The target is a phosphotransferase system protein from Eubacteriales.

Target sequence: MKKEIIKVELKNGLEATPAAMLVQVASTYDSKIYLQSEDGTVKVNAKSIMGMMSMGLLAGENVVVTAEGNDENAAVEGIAQYLSGKDPVK

Starting antibody Fv, numbered sequentially along each chain: VH: EVQLVQSGAEVKKPGESLKISCKGSGYTSIFNAIGWVRQMPGKGLEWMGIIAIDFSEIRYSPSFQGQVTISADKSISTAYLQWSSLKASDTAMYYCARVREGSFSLEFWGQGTLVTVSS VL: DIVMTQSPDSLAVSLGERATINCKSSQSLFKKRFNKNYLAWYQQKPGQPPKLLIYWASTRASGVPDRFSGSGSGTDFTLTISSLQAEDVAVYYCQQNYNYPYTFGQGTKVEIK

Predicted complex (target, then binder):
């Protein structure tokens, strides 16, 4: 299991569309991936659009990312790159 | 402009199957979620479920879980509501609506599909 | 499931007068993370689909006249029509968007007195 605390540095925070794009990024990995609020009160499957839309991601917020699987290191790195503002080309 | 066009009214007998459609247009967001709402004759609104079309992710109201099937064909931006075996109590108006990003309110509504199930 | 209860069930109001509809939820609809109450109001005129009036408890949807306003927080919410017009005769529904299933209130019928 790989676990990291990642600051949301996306410009203008994470509205519903950026959260949906994060689901697409997470879905490219085989690992089970969860995002959790820093206080632990909210935990959602990073591959669930309904979960991510209900959680939301706010600019400057810290989130706890966990990944478990054969590609867990790559999964956490990919999520971290997205949250740091390295948006996929569209 | 956002538009939702539903399939036409249906008159069916108990035990028959049915699939009604809701075709959307005018969207620019990759988040495209459609809610289904039932309104029985003379009654209020009932939330049936939601589908995120581009992700094929579905949530049902417990009251409708196992009673209907929600599905989509994202290549034509169309959501579906389906019964394998209709009952007379399925007689109602069925609306689809586009879910507003952020608030999850039902922002744009289709015109409705009246389903009548009688012997 | 979050139960939504409206009052009154029906309301008769003179043209130009204020109409007030109440909606109570069985639990708080406030998400602190977003600083928003997840409550919507809809208008359904006879023979028509519903129309979104208010979301986030107090934000008017695009094209909705200023006479419609939403207020309240937590578990108690109000839709106010400040000066009732003839075209406002409809059934009004509240809906919680806090958590699925996104349940509706039973509706309030507004008529001209």
């Amino acid at each position: 299991m790989k676990k990291e605390i990642i600051k949301v540095e996306l410009k203008n925070g994470l509205e519903a569309t950026p959260a949906a794009m994060l689901v697409q990024v997470a879905s490219t990995y085989d690992s089970k991936i969860y995002l959790q609020s820093e206080d632990g009160t909210v935990k959602v499957n990073a591959k669930s659009i309904m979960g991510m839309m209900s959680m939301g991601l706010l600019a400057g917020e810290n989130v706890v990312v966990t990944a478990e699987g054969n590609d867990e290191n790559a999964a956490v790195e990919g999520i971290a790159q997205y949250l740091s503002g390295k948006d996929p080309v569209k | 402009e956002v538009q939702l066009v539903q399939s036409g009214a249906e008159v069916k007998k108990p035990g028959e199957s049915l699939k009604i459609s809701c075709k959307g247009s005018g969207y620019t967001s990759i988040f495209n979620a459609i809610g289904w709402v039932r309104q029985m004759p003379g009654k209020g609104l009932e939330w049936m479920g939601i589908i995120a079309i581009d992700f094929s992710e579905i949530r049902y109201s417990p009251s409708f879980q196992g009673q209907v099937t929600i599905s989509a064909d994202k290549s034509i931006s169309t959501a579906y509501l389906q019964w394998s075996s209709l009952k007379a109590s399925d007689t109602a108006m069925y609306y689809c609506a586009r879910v507003r990003e952020g608030s999850f309110s039902l922002e744009f509504w289709g015109q409705g599909t009246l389903v009548t199930v009688s012997s | 499931d979050i139960v939504m209860t409206q009052s009154p069930d029906s309301l008769a109001v003179s043209l130009g007068e204020r109409a007030t509809i109440n909606c109570k939820s069985s639990q708080s609809l406030f998400k602190k993370r977003f600083n928003k109450n997840y409550l919507a109001w809809y208008q359904q005129k006879p023979g028509q689909p519903p129309k979104l009036l208010i979301y986030w408890a107090s934000t008017r949807a695009s094209g909705v006249p200023d006479r419609f306003s939403g207020s309240g927080s937590g578990t108690d919410f109000t839709l106010t029509i400040s000066s009732l017009q003839a075209e406002d005769v409809a059934v009004y529904y509240c809906q919680q968007n806090y958590n699925y299933p996104y349940t509706f209130g039973q509706g309030t019928k507004v008529e001209i007195k």

All structures and binding effects here are computed predictions, not measurements.

After heavy-chain F31→W and E57→N, does the binder bind the target more or less avidly?

Result: Far less avidly, the prediction suggests. In the starting design, our first incumbent, F31 in CDR-H1 packs against target I49 and M53, while E57 in CDR-H2 hydrogen-bonds to target S48 and the backbone of I49 and M50. The mutant has no reliable pose, so neither mutation can be singled out.

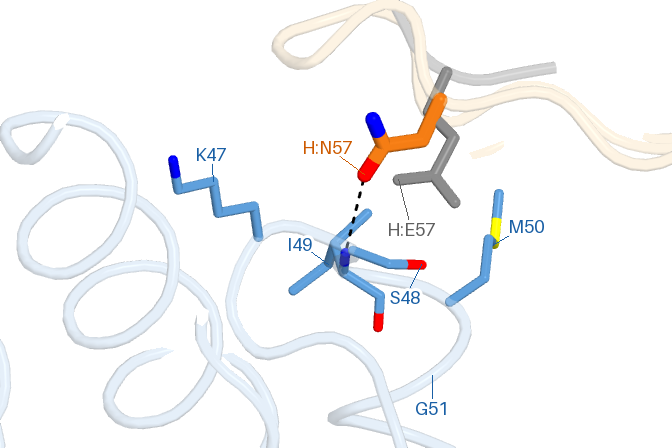
Heavy-chain E57→N beside target K47 to G51, with the old side chain gray, the new one orange and the target blue. Here and below, any dashes link polar atoms that lie close in one sampled model; the discussion ignores those that don't recur across predictions.

Consider heavy-chain A52→G and F104→E. Do they raise, lower or preserve binding?

Result: They lower predicted binding sharply. A52 only grazes target I49 and M50, but F104 in CDR-H3 rests on target M53 and S54. A charge may be unwelcome beside that methionine, though the mutant's placement is too uncertain to tell.

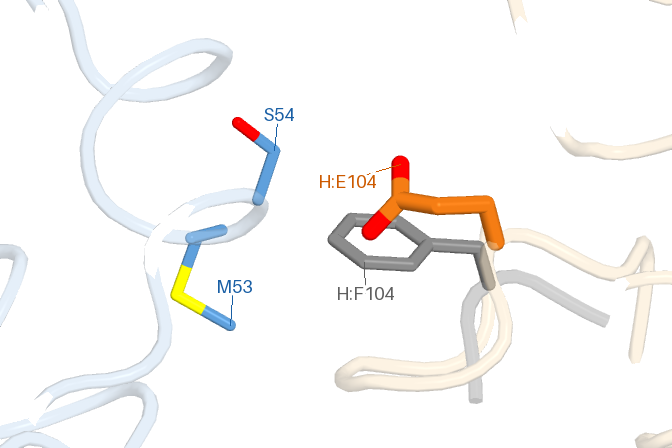
Heavy-chain F104→E beside target M53 and S54.

With heavy-chain S29→G and light-chain F34→G, does binding go down?

Result: No, predicted binding stays about level. Position 29 has no steady contact either way. F34 in CDR-L1 covers target M55, G56 and L58, whereas glycine just brushes L58. Light-chain R33 trades a hydrogen bond to target G56 for packing on G56 and L57, and heavy-chain I30 gains target A16. The ring seems dispensable, and the incumbent stays.

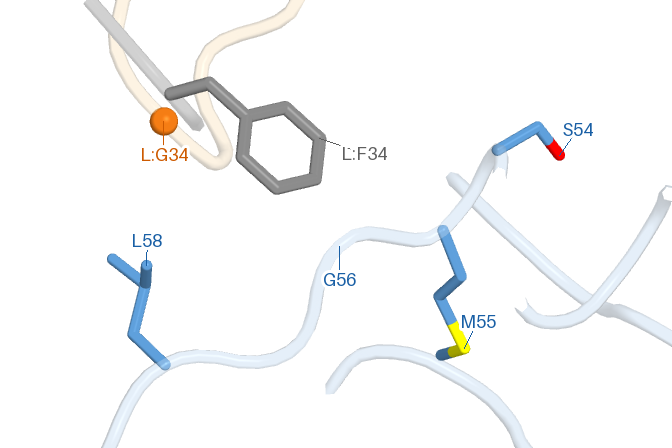
Light-chain F34→G beside target S54, M55, G56 and L58.

Are heavy-chain E101→K and light-chain K31→R likely to harm binding?

Result: Yes, they are predicted to be harmful. E101 in CDR-H3 packs against target A16, and K31 lightly touches target S54. One mutation reverses a charge and the other keeps it, but without a dependable pose the cause is unclear.

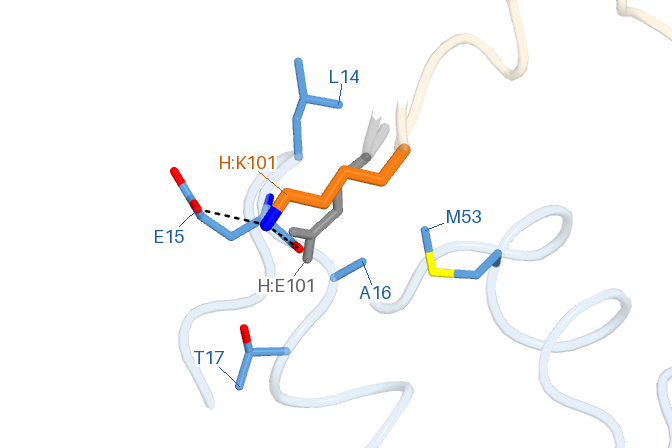
Heavy-chain E101→K beside target L14 to T17 and M53.

Does the binder hold the target more or less tightly after heavy-chain I30→Y and E57→F?

Result: Much less tightly, by prediction, and the pose is unresolved. In the incumbent, I30 lies against target T17, A20 and M21, where tyrosine may be too bulky. Phenylalanine cannot make the hydrogen bonds of E57.

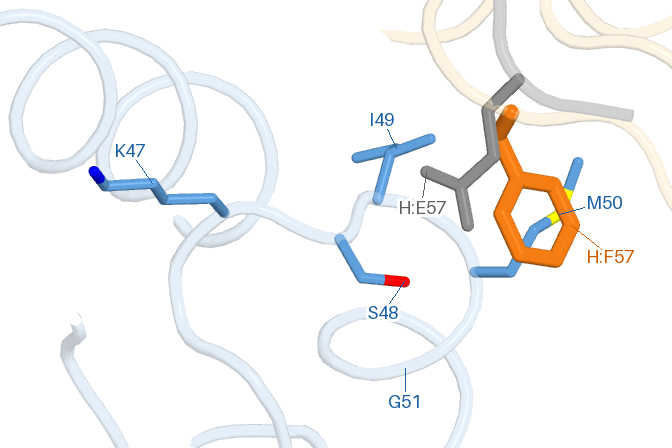
Heavy-chain E57→F, laid onto the earlier design's pose, beside target K47 to G51.

Take heavy-chain I30→W and light-chain R33→E. Is binding raised, lowered or preserved?

Result: Predicted binding is lowered. W30 keeps only target A20. R33 in CDR-L1 forms a salt bridge with target E61 and hydrogen-bonds to the backbone of target M55 and G56. Glutamate merely packs on G56, and may be repelled by E61. Light-chain F34 also loses target L58.

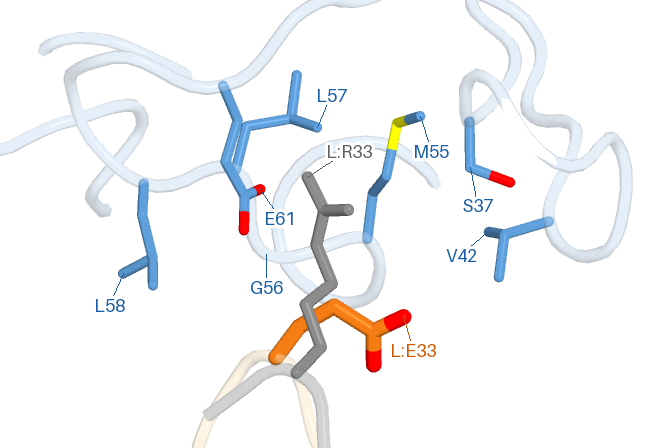
Light-chain R33→E near target M55 to L58 and E61.

After heavy-chain D54→N and light-chain F34→L, does binding drop?

Result: No, predicted binding rises, and this mutant becomes the incumbent, carrying both mutations forward. Position 54 loses a negative charge but has no steady contact before or after. L34 keeps target G56 and L58 while giving up M55. These contacts do not explain the gain.

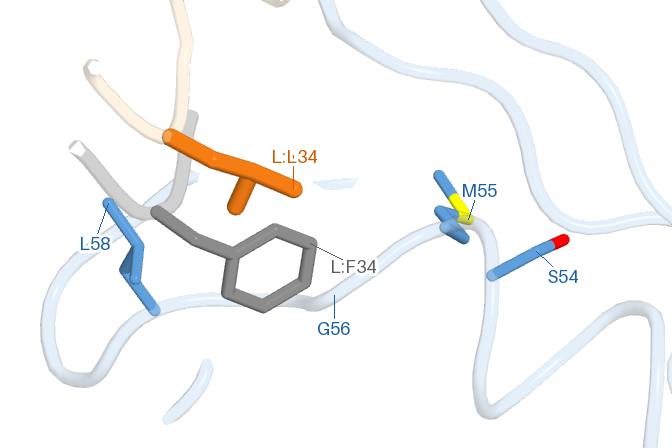
Light-chain F34→L beside target S54, M55, G56 and L58.

Would heavy-chain R59→N and light-chain Y100→K be harmful to binding?

Result: No, they are predicted to be roughly neutral, and the incumbent stays. R59 in CDR-H2 packs on target M50, which asparagine hardly reaches. Y100 in CDR-L3 skims the same methionine, and lysine makes no steady contact. Both contacts seem peripheral.

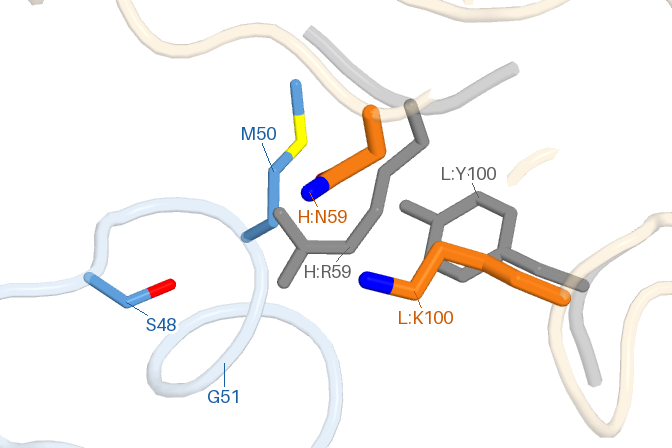
Heavy-chain R59→N and light-chain Y100→K beside target S48, M50 and G51.

After heavy-chain I58→L and F104→L, is binding more or less avid?

Result: Less avid, it seems from the model. Position 58 picks up a faint contact with target M50. L104 keeps target M53 but loses S54, although light-chain K31 gains a hydrogen bond to that serine's backbone. A broad ring may cover this helical patch better than leucine.

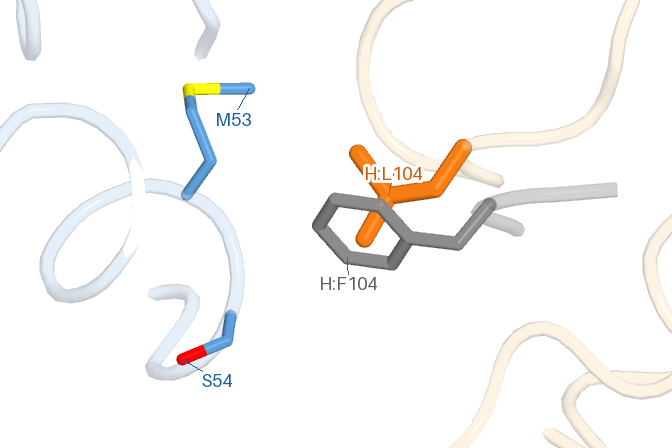
Heavy-chain F104→L beside target M53 and S54.

Consider heavy-chain I30→V and A52→I. Do they strengthen, weaken or preserve binding?

Result: They weaken it in the prediction. V30 keeps target A20 and exchanges T17 for A16. I52 packs against target I49 and M50, which alanine only grazes, and heavy-chain F104 also reaches M50. The contacts give no clear reason for the loss, and added packing does not guarantee a gain.

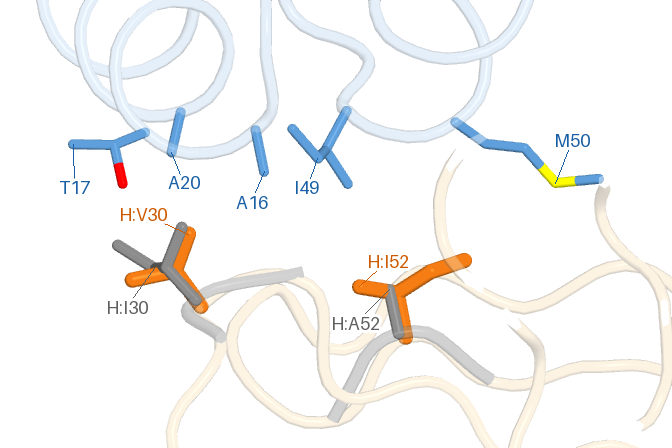
Heavy-chain I30→V and A52→I beside target A16, T17, A20, I49 and M50.

With heavy-chain F31→R and F55→Y, does binding fall?

Result: Yes, predicted binding falls steeply. R31 loses the packing on target I49 and M53, while Y55 in CDR-H2 keeps target V23 and I49 but loses A20. Target M50 gains heavy-chain A52 and loses heavy-chain R59. Both mutations add polarity, which probably suits this hydrophobic surface poorly.

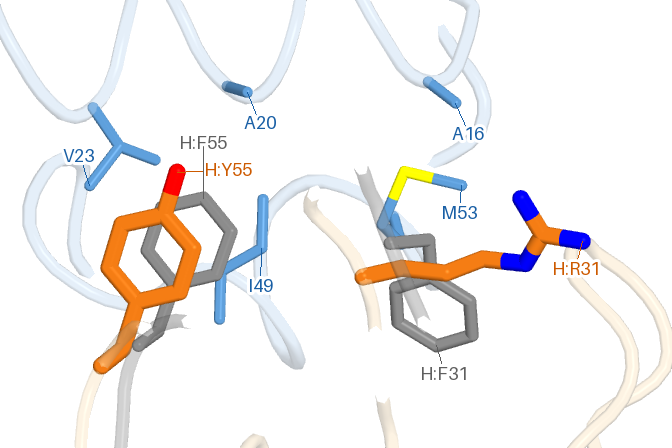
Heavy-chain F31→R and F55→Y beside target A16, A20, V23, I49 and M53.

Are heavy-chain S56→N and G102→F likely to hurt binding?

Result: No, they are predicted to help, and both pass into the new incumbent. Position 56 makes no steady contact in either form. G102 in CDR-H3 scarcely meets target M53, whereas phenylalanine packs against target L14, E15, A16 and M53. The ring plausibly fills unused space between loop and helix, though it is not tested alone.

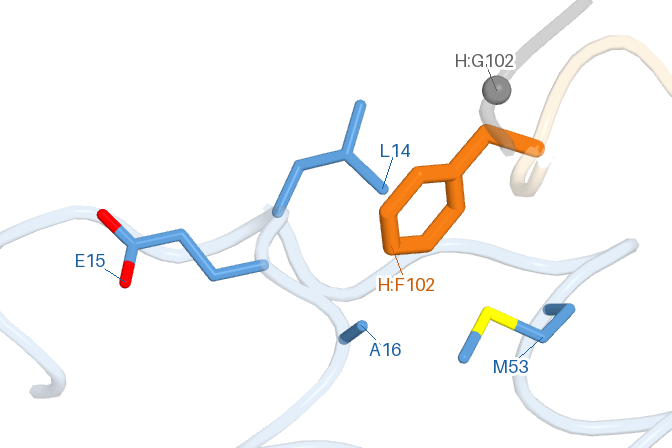
Heavy-chain G102→F beside target L14, E15, A16 and M53.

Following heavy-chain F102→L and light-chain R33→W, does the binder bind more or less avidly?

Result: Less avidly, according to the prediction. L102 only brushes target L14 and M53. W33 spreads over target S37, M55, G56, L57 and V63, but forfeits arginine's backbone hydrogen bonds and salt bridge to target E61. The wider packing apparently cannot offset the combined losses.

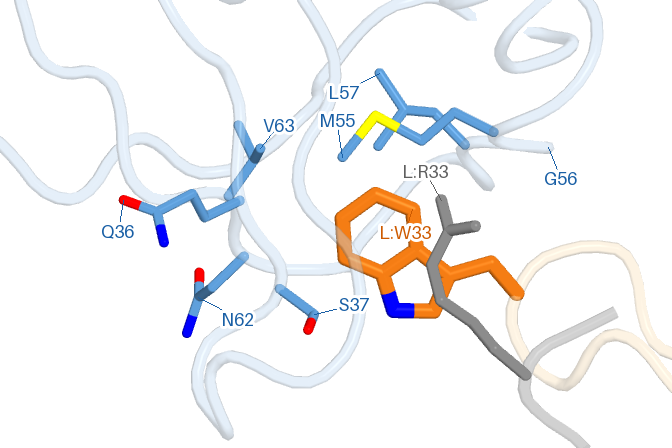
Light-chain R33→W near target Q36, S37, M55 to L57, N62 and V63.

Take heavy-chain E57→F and F102→V. Do they raise, lower or preserve binding?

Result: They lower predicted binding greatly. F57 still packs on target S48, I49 and M50, but glutamate's hydrogen bonds are gone, as is the one from heavy-chain R59 to S48. V102 reaches only target A16. A ring probably cannot replace a carboxylate that accepts hydrogen bonds from backbone amides.

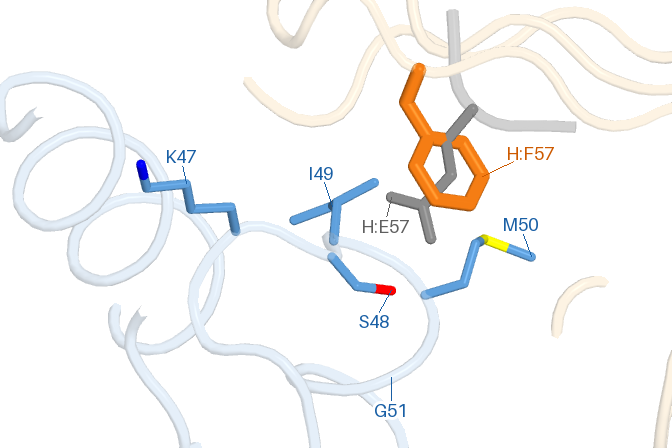
Heavy-chain E57→F beside target K47 to G51.

After heavy-chain F55→L and light-chain R33→K, does binding decline?

Result: Yes, it is predicted to decline. L55 retains target I49 but loses A20 and V23. K33 keeps the salt bridge to target E61 and the hydrogen bond to G56, but not the one to M55. Heavy-chain F102 also loses target L14. Reach and shape may matter here, beyond hydrophobicity and charge.

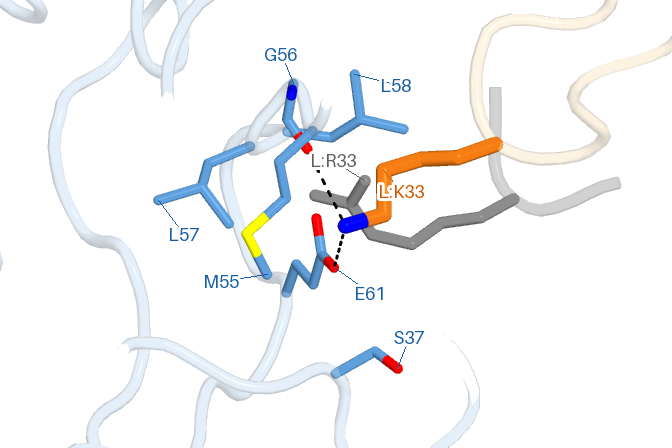
Light-chain R33→K near target S37, M55 to L58 and E61.

Is combining heavy-chain I30→Y and E57→W likely to be harmful?

Result: Yes, the predicted harm is large, and no trustworthy pose emerges. I30 sits against target A16 and A20 in the incumbent, perhaps leaving little room for a ring. Tryptophan cannot accept hydrogen bonds from the target backbone as E57 does.

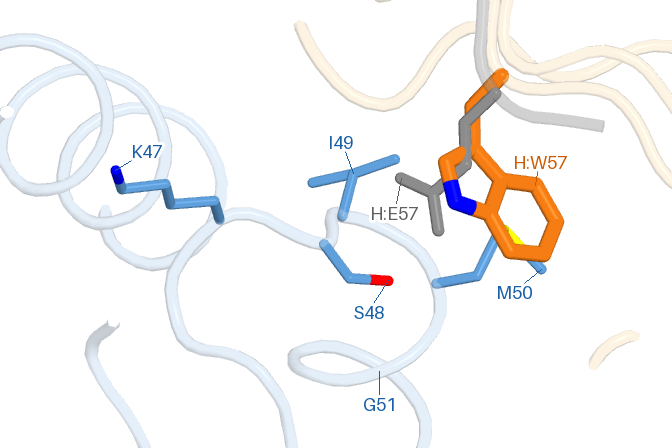
Heavy-chain E57→W beside target K47 to G51.

With heavy-chain F31→N and F102→S, is the target bound more or less tightly?

Result: Far less tightly in the model. F31 packs on target I49, M50 and M53, while N31 just skims I49 and M53. S102 has no steady contact. Both rings border M53, and small polar replacements probably leave that patch poorly covered.

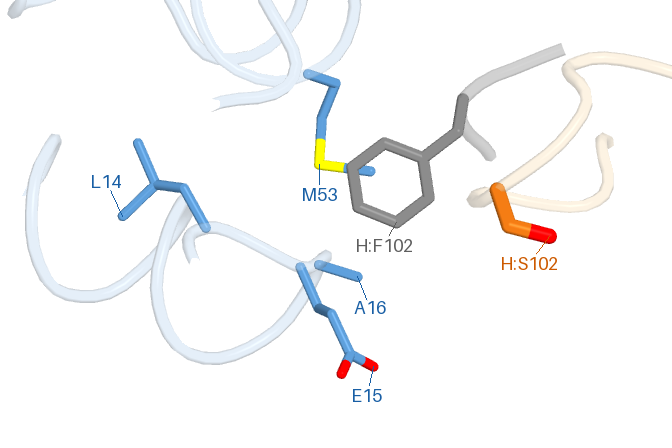
Heavy-chain F102→S beside target L14, E15, A16 and M53.

Consider light-chain R33→I and L34→N. Is binding raised, lowered or preserved?

Result: Predicted binding is lowered. I33 packs against target S37, M55 and L57, but makes neither the salt bridge nor the backbone hydrogen bonds. N34 keeps target L58 and adds G56, while heavy-chain F55 loses target V23. Since position 34 tolerates glycine earlier, losing arginine is the likelier cause.

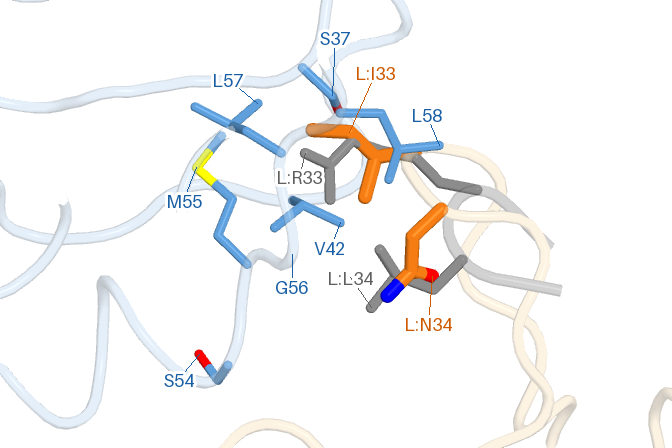
Light-chain R33→I and L34→N near target S37, V42 and S54 to L58.

The best design overall carries heavy-chain D54→N, S56→N and G102→F with light-chain F34→L. It is predicted to bind far better than the starting design, with moderate confidence in the modelled interface.

Final sequence: VH: EVQLVQSGAEVKKPGESLKISCKGSGYTSIFNAIGWVRQMPGKGLEWMGIIAINFNEIRYSPSFQGQVTISADKSISTAYLQWSSLKASDTAMYYCARVREFSFSLEFWGQGTLVTVSS VL: DIVMTQSPDSLAVSLGERATINCKSSQSLFKKRLNKNYLAWYQQKPGQPPKLLIYWASTRASGVPDRFSGSGSGTDFTLTISSLQAEDVAVYYCQQNYNYPYTFGQGTKVEIK

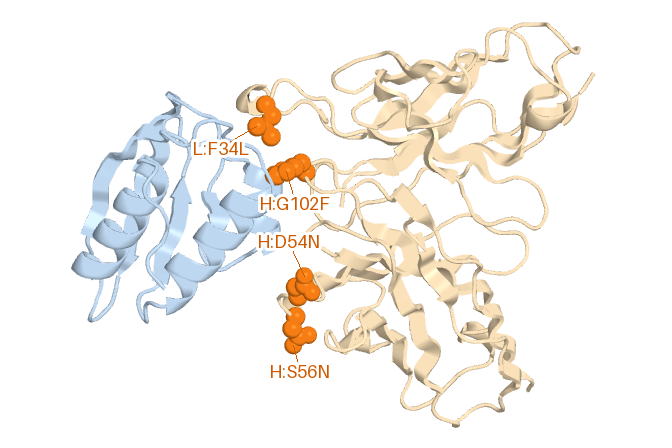
The final complex, with the target pale blue, the binder pale orange and side chains that differ from the start as orange spheres.

What does this target want from a binder? Mutations come in pairs, so lessons about single positions are inferences. The predictions favor hydrophobic cover centered on target I49, M50 and M53. Phenylalanine suits heavy-chain positions 31, 55, 102 and 104, with F55 extending to target A20 and V23, and F102 to target L14, E15 and A16. Heavy-chain I30 fits against target A16 and A20, and I50 against target M50.

They also favor two polar anchors: heavy-chain E57, accepting hydrogen bonds at target S48 to M50, and light-chain R33, engaging target E61 and the backbone of M55 and G56. Heavy-chain 59 and light-chain 34 and 100 look more tolerant. The predictions argue against replacing either anchor, putting large rings at heavy-chain 30, reversing the charge of heavy-chain E101, or exchanging those four phenylalanines for smaller or more polar side chains.